A nanobody against the AMP-binding protein of Paraburkholderia sediminicola

The target is the AMP-binding protein from Paraburkholderia sediminicola; the sequence shown may be a single domain of it.

Target sequence: RVALPFEPVTVSIEAQARVRPDAIAVCCEGESLTYAQLDAWSNRIAHRLVALGVQRDERVGVSLERSCALAAALLGVLKAGGAYVPLDPSYPAGRLSAMIADAGVQRVVLQEPDPVFDGCEPV

Starting nanobody, numbered like the target sequentially along its chain: EVQLVESGGGLVQTGGSLRLSCTASGSIFNFFLMGWYRQVPGTQYELVAGISRDGSTDYEDSVKGRFTISRDNAKNTLYLQMNSLKPEDTGMYYCAGYSSSLRSTSWGQGTQVTVSS

Backbone model:
Amino acid sequence: RVALPFEPVTVSIEAQARVRPDAIAVCCEGESLTYAQLDAWSNRIAHRLVALGVQRDERVGVSLERSCALAAALLGVLKAGGAYVPLDPSYPAGRLSAMIADAGVQRVVLQEPDPVFDGCEPV
Amino acid sequence: EVQLVESGGGLVQTGGSLRLSCTASGSIFNFFLMGWYRQVPGTQYELVAGISRDGSTDYEDSVKGRFTISRDNAKNTLYLQMNSLKPEDTGMYYCAGYSSSLRSTSWGQGTQVTVSS
Repeated sequence: RVALPFEPVTVSIEAQARVRPDAIAVCCEGESLTYAQLDAWSNRIAHRLVALGVQRDERVGVSLERSCALAAALLGVLKAGGAYVPLDPSYPAGRLSAMIADAGVQRVVLQEPDPVFDGCEPV
Repeated sequence: EVQLVESGGGLVQTGGSLRLSCTASGSIFNFFLMGWYRQVPGTQYELVAGISRDGSTDYEDSVKGRFTISRDNAKNTLYLQMNSLKPEDTGMYYCAGYSSSLRSTSWGQGTQVTVSS
């Protein structure tokens, strides 16, 4: 049996950004990010979350459409020590509200304002 | 457990310079991200300048070209060189970093920067 790796995905992506900065890390519907771009964008999100006081393992909602921005946001939450909760904006508001309450989400990474998240701090 | 200690704050006149230092205690370098933050009175902290483990930097727009973040890993010290200071740069400046090995964010206690007109 091979031992499971102990390295977080954030560390693995950081290493790829150092070794292959110009290689494509993520593609989504006609857009792409290199490892350098993904690393930089996710770092900016992580710095913002640190400024907001995100706690270790705090559930941070991510309500973005499928995109390169989504990948950067998920990685940014992990880099800040949080735990992301995907909140697909296409879901009905009642379902999103239930997911927010069940997971205890207080902060949400948003692309645009949405009343379903009025009780959460926008990132 | 890593503690961060800031120093180098003080009173300077407009146009002056300060160099802030942030020394990490008792650990091997494991910070994935580090940065300098300042607190806008009555609000949350805002990033002034950030640096990743690989040296990539981020700056708030209002400080670009005036402030420089750097890190000396051998000394476990993060620096912020602040040039061309303006009164609006006045505030409490905090060093913070995320350590992947501790899976936690560490914050310093802050150092006051006051820029007089």

All structures and outcomes here are computed by a structure prediction model, and none has been tested at the bench.

The first mutant carries D54G, in CDR2 of the nanobody. It is predicted to bind more tightly than the starting design, so G54 enters the template. In the starting design, D54 lies close to the target's D39, with negative charge facing negative charge. G54 has no side chain and makes only slight contact with the target's E14, while the neighboring binder residue D58 now also packs against H47. The likely benefit is the removal of a negative charge from an acidic patch of the target.

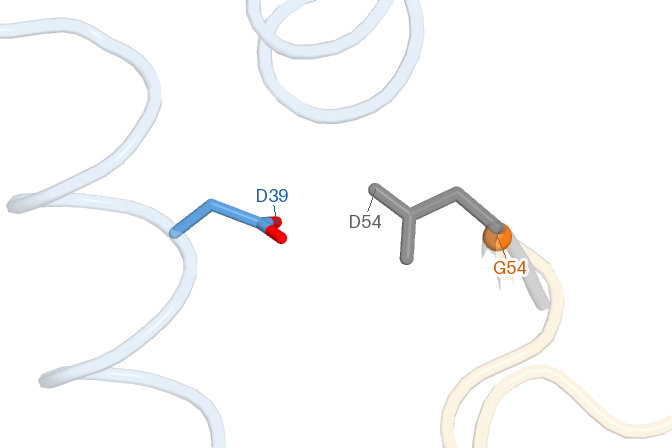
D54G in close-up, with the old side chain in gray, the new residue in orange and the target's D39 in blue. Throughout, dashed lines are the polar contacts of just the one model drawn; the description keeps to bonds found in a majority of the models.

Next comes R53H, one position earlier in CDR2. This mutant is predicted to bind about as well as the template, which therefore keeps R53. The arginine packs against the target's E14 and forms a salt bridge with it. H53 still packs there but loses the salt bridge; its backbone hydrogen-bonds to E14 instead, as does the backbone of G54. These new hydrogen bonds may roughly make up for the lost charge pairing.

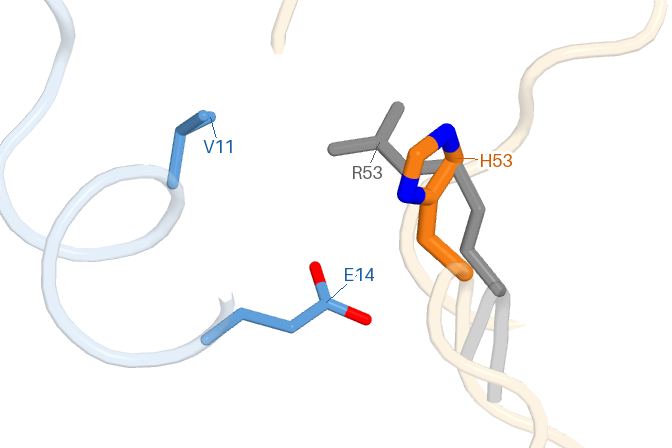
R53H beside the target's V11 and E14.

The third mutant has S101A, in CDR3. No real change in binding is predicted, and S101 stays in the template. Neither the serine nor the alanine has a lasting contact with the target. Swapping one small side chain for another at a position that faces no target residue would be expected to matter little.

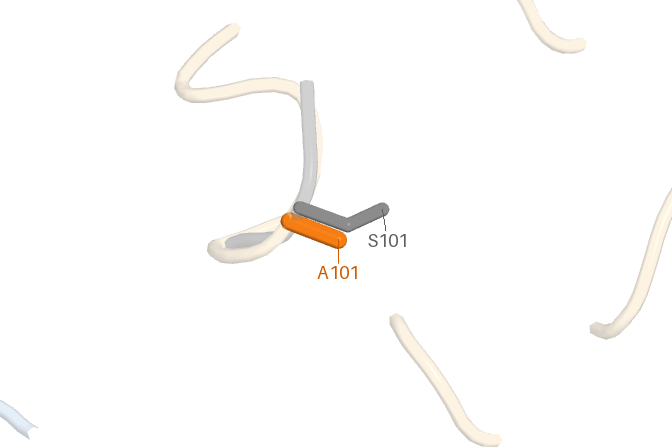
S101A in CDR3, where no target residue lies close enough to be drawn.

M34D is a substitution in CDR1. The mutant is expected to be a much weaker binder, and the template retains M34. The methionine only grazes the target's H47, so little direct contact is at stake. The model gives no reliable placement for the mutant, which means the contacts of D34 cannot be read. A plausible reason for the large loss is that a charged side chain replaces a nonpolar one at a spot that suits nonpolar groups.

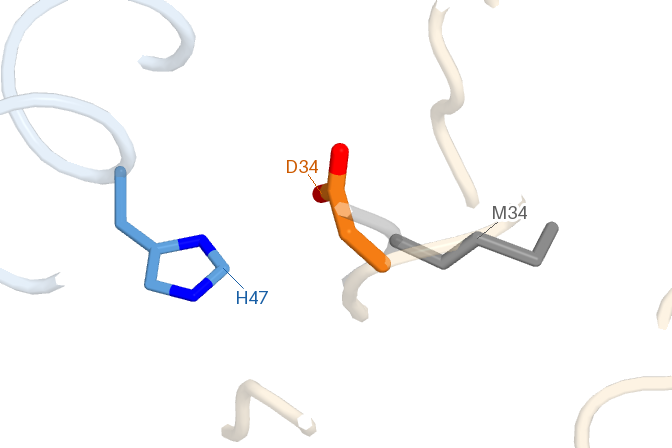
M34D laid onto the pose of the earlier design, near the target's H47.

Another mutant combines L33I in CDR1 with G54R in CDR2. It is predicted to bind far more weakly, and neither substitution is kept. In the template, L33 packs against N43, A46 and H47 of the target, while G54 touches E14 only lightly. The mutant's position on the target is too uncertain to show what I33 and R54 do. One change alters the shape of a nonpolar side chain and the other adds a long, charged one, but the pair does not reveal which does the harm.

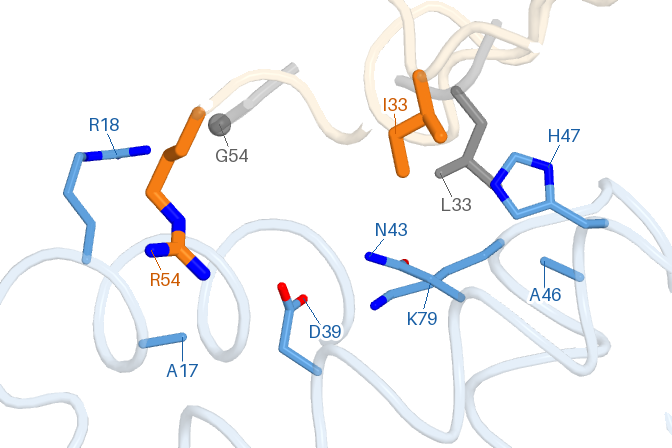
L33I and G54R, with the target's E14-side helix residue R18 and its N43, A46 and H47 among the residues drawn.

Four substitutions arrive together in the next mutant: F32L in CDR1, D58E in CDR2, and S101A and L102S in CDR3. It is predicted to bind more tightly than the template, and all four are carried forward. L32 keeps the packing of F32 on the target's T10 and V11 but gives up E14. E58 still packs on R44 but no longer on H47. A101 stays clear of the target, and S102 grazes R56 just as L102 did. Elsewhere, S104 of the binder gains packing on R56, while R103 loses its own packing there and L33 loses A46. These exchanges do not explain the improvement. S101A made no difference by itself in the earlier template, so the gain more likely comes from the other three, but nothing here separates them.

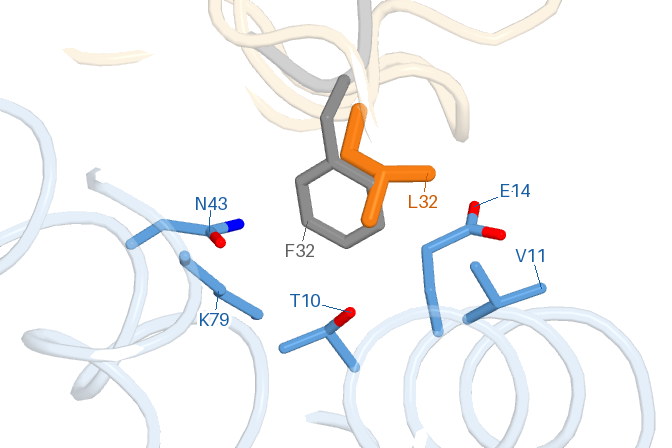
F32L beside T10, V11 and E14 of the target.

M34A in CDR1 is then paired with S100F in CDR3. This mutant is expected to be a weaker binder, so M34 and S100 remain. A34 brushes H47 as lightly as the methionine did. At position 100, a serine that barely meets the target's V11 becomes a phenylalanine packed on P8. L32 also picks up K79, whereas S104 loses R56. The added aromatic contact evidently does not bring a net gain, though the loss cannot be assigned to either substitution.

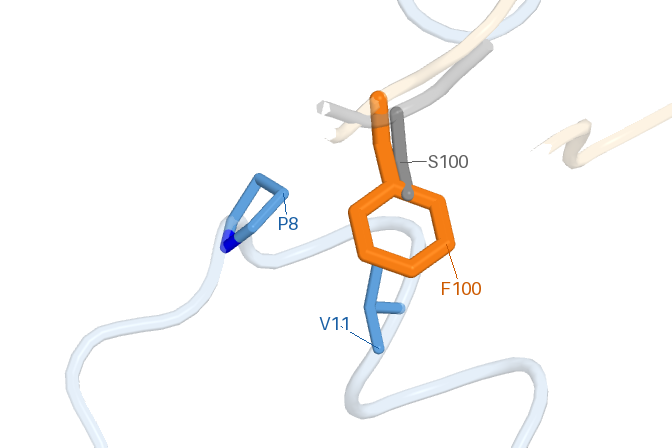
S100F near P8 and V11 of the target.

R53F returns to CDR2. The mutant is predicted to bind more weakly than the template, and R53 stays. The arginine packs on E14 and pairs with its charge, although it also sits near the like-charged R18. F53 packs on both E14 and R18, and its backbone hydrogen-bonds to E14, but the salt bridge is gone. E58 forms a new one with R44. Phenylalanine cannot carry the positive charge that suits E14, whereas histidine, which was tolerated here, can.

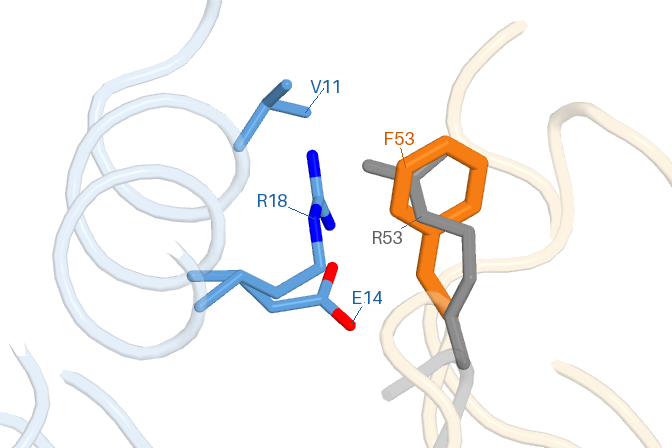
R53F beside the target's V11, E14 and R18.

The following mutant joins L32S in CDR1 to R53Y in CDR2. Its predicted binding is far weaker, and the template is unchanged. S32 loses the leucine's packing on T10 and V11 and only skims E14. Y53 packs on R18 but has neither the packing nor the salt bridge that R53 makes with E14. A new contact between L33 and A46 does not compensate. Losing the positive charge opposite E14 may contribute, but the two changes were made together and their shares are unknown.

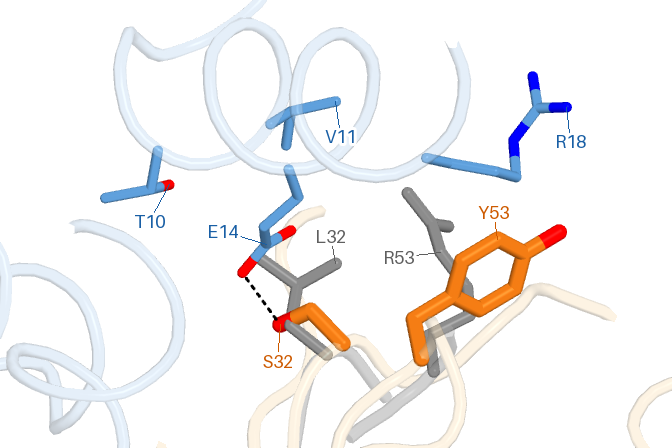
L32S and R53Y, with T10, V11, E14 and R18 of the target.

L32R and L33F in CDR1 are combined with A96P and T105I in CDR3. This mutant is predicted to be a much weaker binder, and none of the four is adopted. In the template, L32 packs on T10 and V11, and L33 on N43 and H47, while A96 and T105 only skim V50, with T105 also near A80. No dependable pose is available for the mutant, so its new contacts are unknown. The set adds a charge, a bulky ring and a proline, which stiffens the backbone; any of these could be at fault.

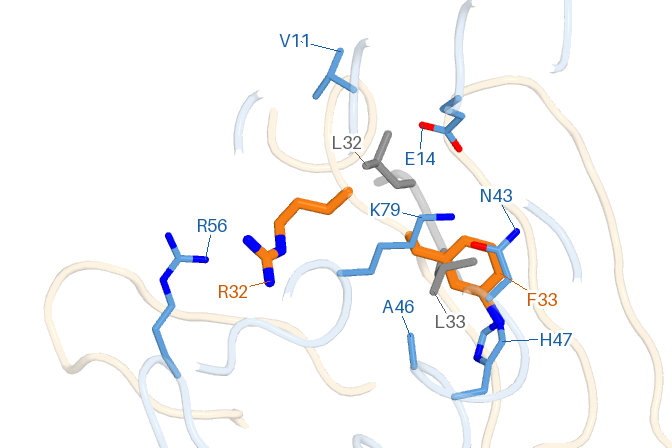
L32R and L33F, with E14, N43, H47 and K79 among the target residues drawn.

In CDR2, E58N is tested by itself. The mutant is predicted to bind about as well as the template, which keeps E58. The glutamate packs on the target's R44, and the asparagine packs on H47 instead. One contact replaces another, which suggests that a negative charge near R44 is not essential.

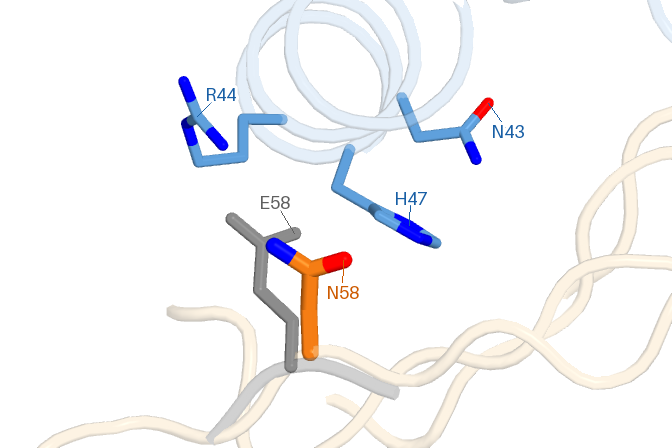
E58N with N43, R44 and H47 of the target.

Y98W exchanges one CDR3 aromatic for a larger one. The mutant is expected to be a weaker binder, and Y98 remains. W98 keeps all of the tyrosine's packing on K79, A80 and G81, and its side chain gains a hydrogen bond to the backbone of K79. E58 also forms a salt bridge with R44. The listed contacts therefore look richer, not poorer, and do not account for the loss; the extra bulk of tryptophan may fit badly.

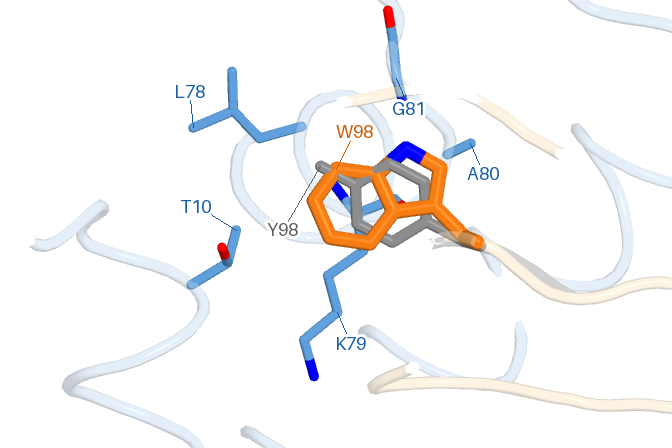
Y98W against K79, A80 and G81 of the target.

L32A trims the CDR1 side chain almost to nothing. Predicted binding is essentially unchanged, and the template retains L32. The leucine packs on T10 and V11, while A32 has no lasting contact with the target, and S104 loses R56 as well. In exchange, the side chain of Y37 hydrogen-bonds to the backbone of H47, and E58 forms a salt bridge with R44. These polar gains may offset the lost nonpolar packing.

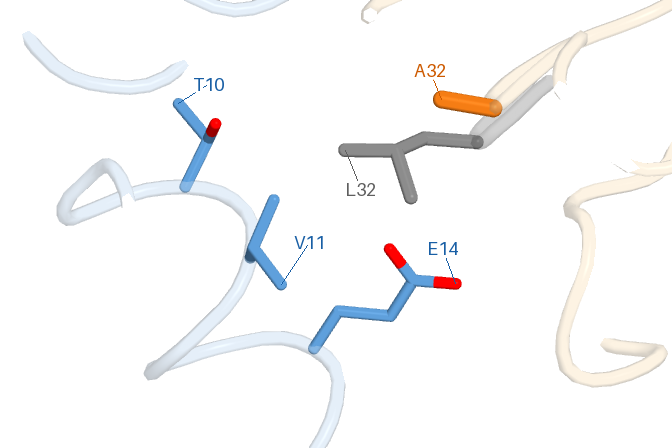
L32A near T10, V11 and E14 of the target.

The same L32A is next combined with G54F in CDR2. This mutant, too, is predicted to bind about as well as the template, and neither substitution is kept. A32 again makes no lasting contact. G54 only grazes E14 and R18, whereas F54 packs on both. R53, however, loses its packing on E14, and S104 loses R56, while Y37, R103 and W107 gain contacts with H47, R56 and A51 respectively. As L32A alone changes nothing, the phenylalanine seems to add little, perhaps because its new packing comes at the expense of R53.

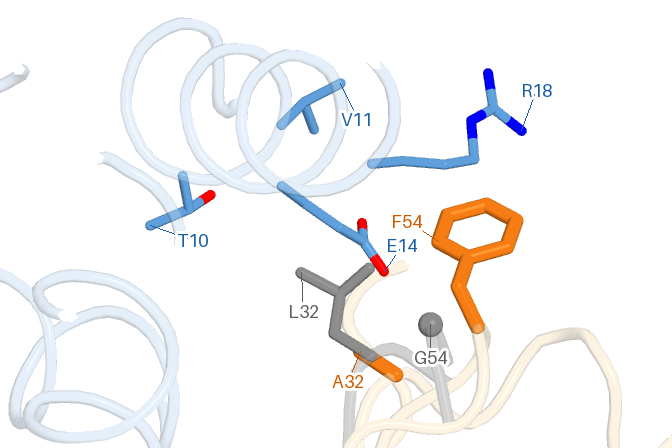
L32A and G54F beside T10, V11, E14 and R18 of the target.

R53W places the largest aromatic at the CDR2 position facing E14. The mutant is predicted to bind more weakly, so R53 is retained. W53 still packs on E14, and its backbone hydrogen-bonds to that residue, but the salt bridge disappears. L33 gains A46, while L32 loses T10 and S104 loses R56. As with phenylalanine, aromatic surface appears to be a poor substitute for positive charge beside E14.

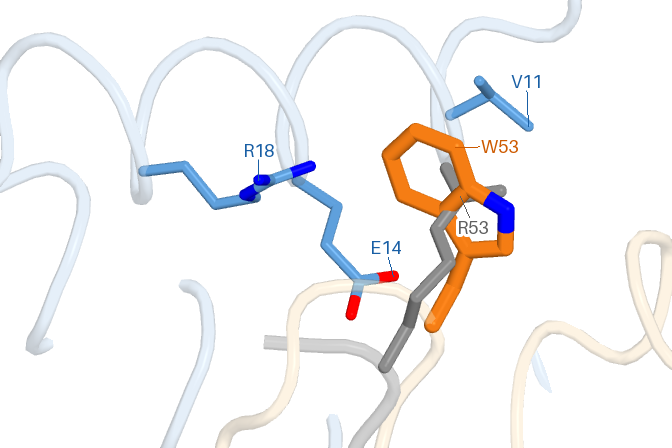
R53W with the target's V11, E14 and R18.

Two CDR3 substitutions, Y98I and S100L, form the next mutant. It is predicted to bind more tightly than the template, and both are carried forward. Y98 packs on K79, A80 and G81; the smaller I98 packs on V50 and K79. L100 only grazes V11, as S100 did. Around them, R103 gains packing on R56 and a side-chain hydrogen bond to the backbone of G81. L32 trades T10 and V11 for K79, and R53 loses its packing on E14. An aliphatic side chain suits nonpolar V50, which may help, but the two substitutions have not been separated.

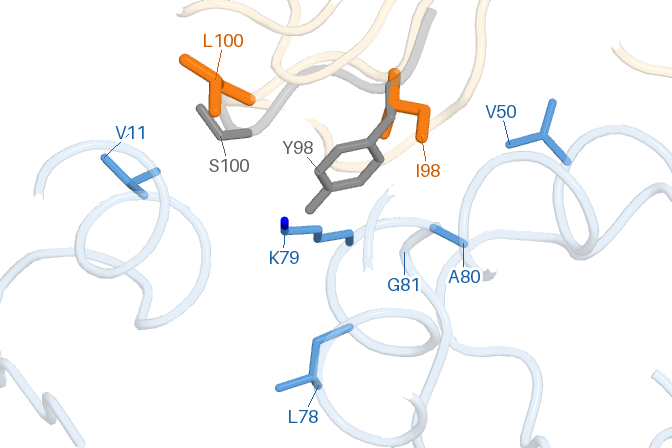
Y98I and S100L, with V11, V50, K79, A80 and G81 among the target residues drawn.

L32I in CDR1, R53Y and G54R in CDR2, and I98L in CDR3 make up another mutant. It is expected to be a weaker binder, and the template stays as it is. I32 touches E14 and K79 more lightly than L32 does. Y53 has no lasting contact, so the salt bridge to E14 is lost. R54 packs on R18 in place of the glycine's backbone hydrogen bond to E14, and L98 packs on V50 and A80 instead of V50 and K79. R103 also loses its packing on R56. Bringing R54 up to the like-charged R18 is one probable cost among several, and the individual effects remain mixed.

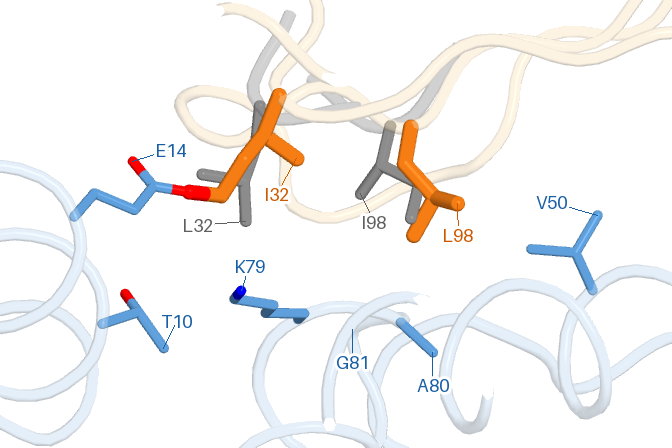
L32I and I98L, with E14, V50, K79 and A80 among the target residues drawn.

G50N fills a glycine position in CDR2. The mutant is predicted to bind more weakly, and G50 is kept. The glycine barely meets H47, while N50 packs on it. R53 also regains packing on E14, and E58 forms a salt bridge with R44. More contacts thus accompany a worse prediction, and they do not explain it; the added side chain may simply need room that the interface lacks.

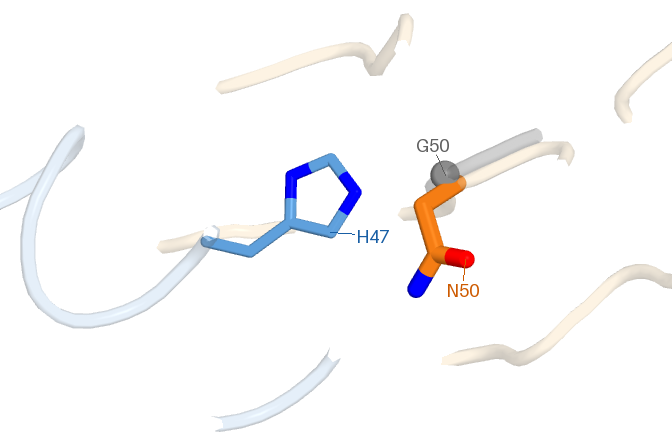
G50N beside H47 of the target.

The best design overall is the template that contains Y98I and S100L. Relative to the start it carries F32L, D54G, D58E, Y98I, S100L, S101A and L102S, and it is predicted to bind far more tightly than the starting nanobody.

Final design: EVQLVESGGGLVQTGGSLRLSCTASGSIFNFLLMGWYRQVPGTQYELVAGISRGGSTEYEDSVKGRFTISRDNAKNTLYLQMNSLKPEDTGMYYCAGISLASRSTSWGQGTQVTVSS

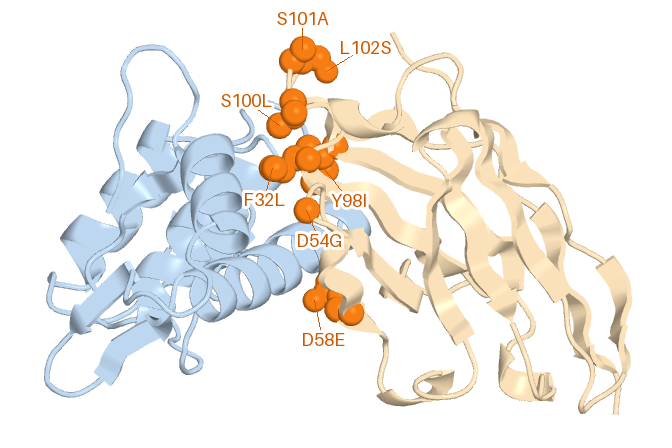
The whole final complex, with the target in pale blue, the binder in pale orange and the side chains that differ from the start shown as orange spheres.

What the predictions favor is a binder that matches a mixed surface, with acidic, basic and nonpolar patches close together. Opposite E14, position 53 calls for a side chain that can be positively charged. Arginine forms a salt bridge there and histidine is tolerated, while phenylalanine and tryptophan are each predicted to weaken binding; tyrosine appears only in losing combinations. Next to it, position 54 should avoid negative charge near D39 and E14. Glycine serves well, phenylalanine is neutral alongside L32A, and arginine appears only in combinations that lose.

In CDR1, L33 packs on N43 and H47, and both mutants that replace it do much worse, though always with other changes present. M34 is best left nonpolar and uncharged: aspartate is strongly disfavored, while alanine has been tried only alongside S100F. Position 32 is more forgiving, since alanine matches leucine in the earlier template. G50 should stay small. Position 58 accepts glutamate or asparagine, so contact with R44 or H47 seems useful but not tied to one charge.

In CDR3, position 98 favors a moderate aliphatic side chain against V50 and K79, with the caution that isoleucine arrived together with S100L. Tryptophan there is disfavored. R103 is worth preserving, as it pairs with D57 and reaches R56 and G81, but it was never varied. The same caution applies to the framework residues Y37, Q44, Y45, L47 and W107, which supply contacts with H47, V50, A51 and E121 in the final model. Position 101 faces no target residue and offers little to gain.

Finally, a longer list of contacts does not guarantee better predicted binding: Y98W and G50N both add contacts and both lose. The predictions favor matching charge and size at each position over filling every gap.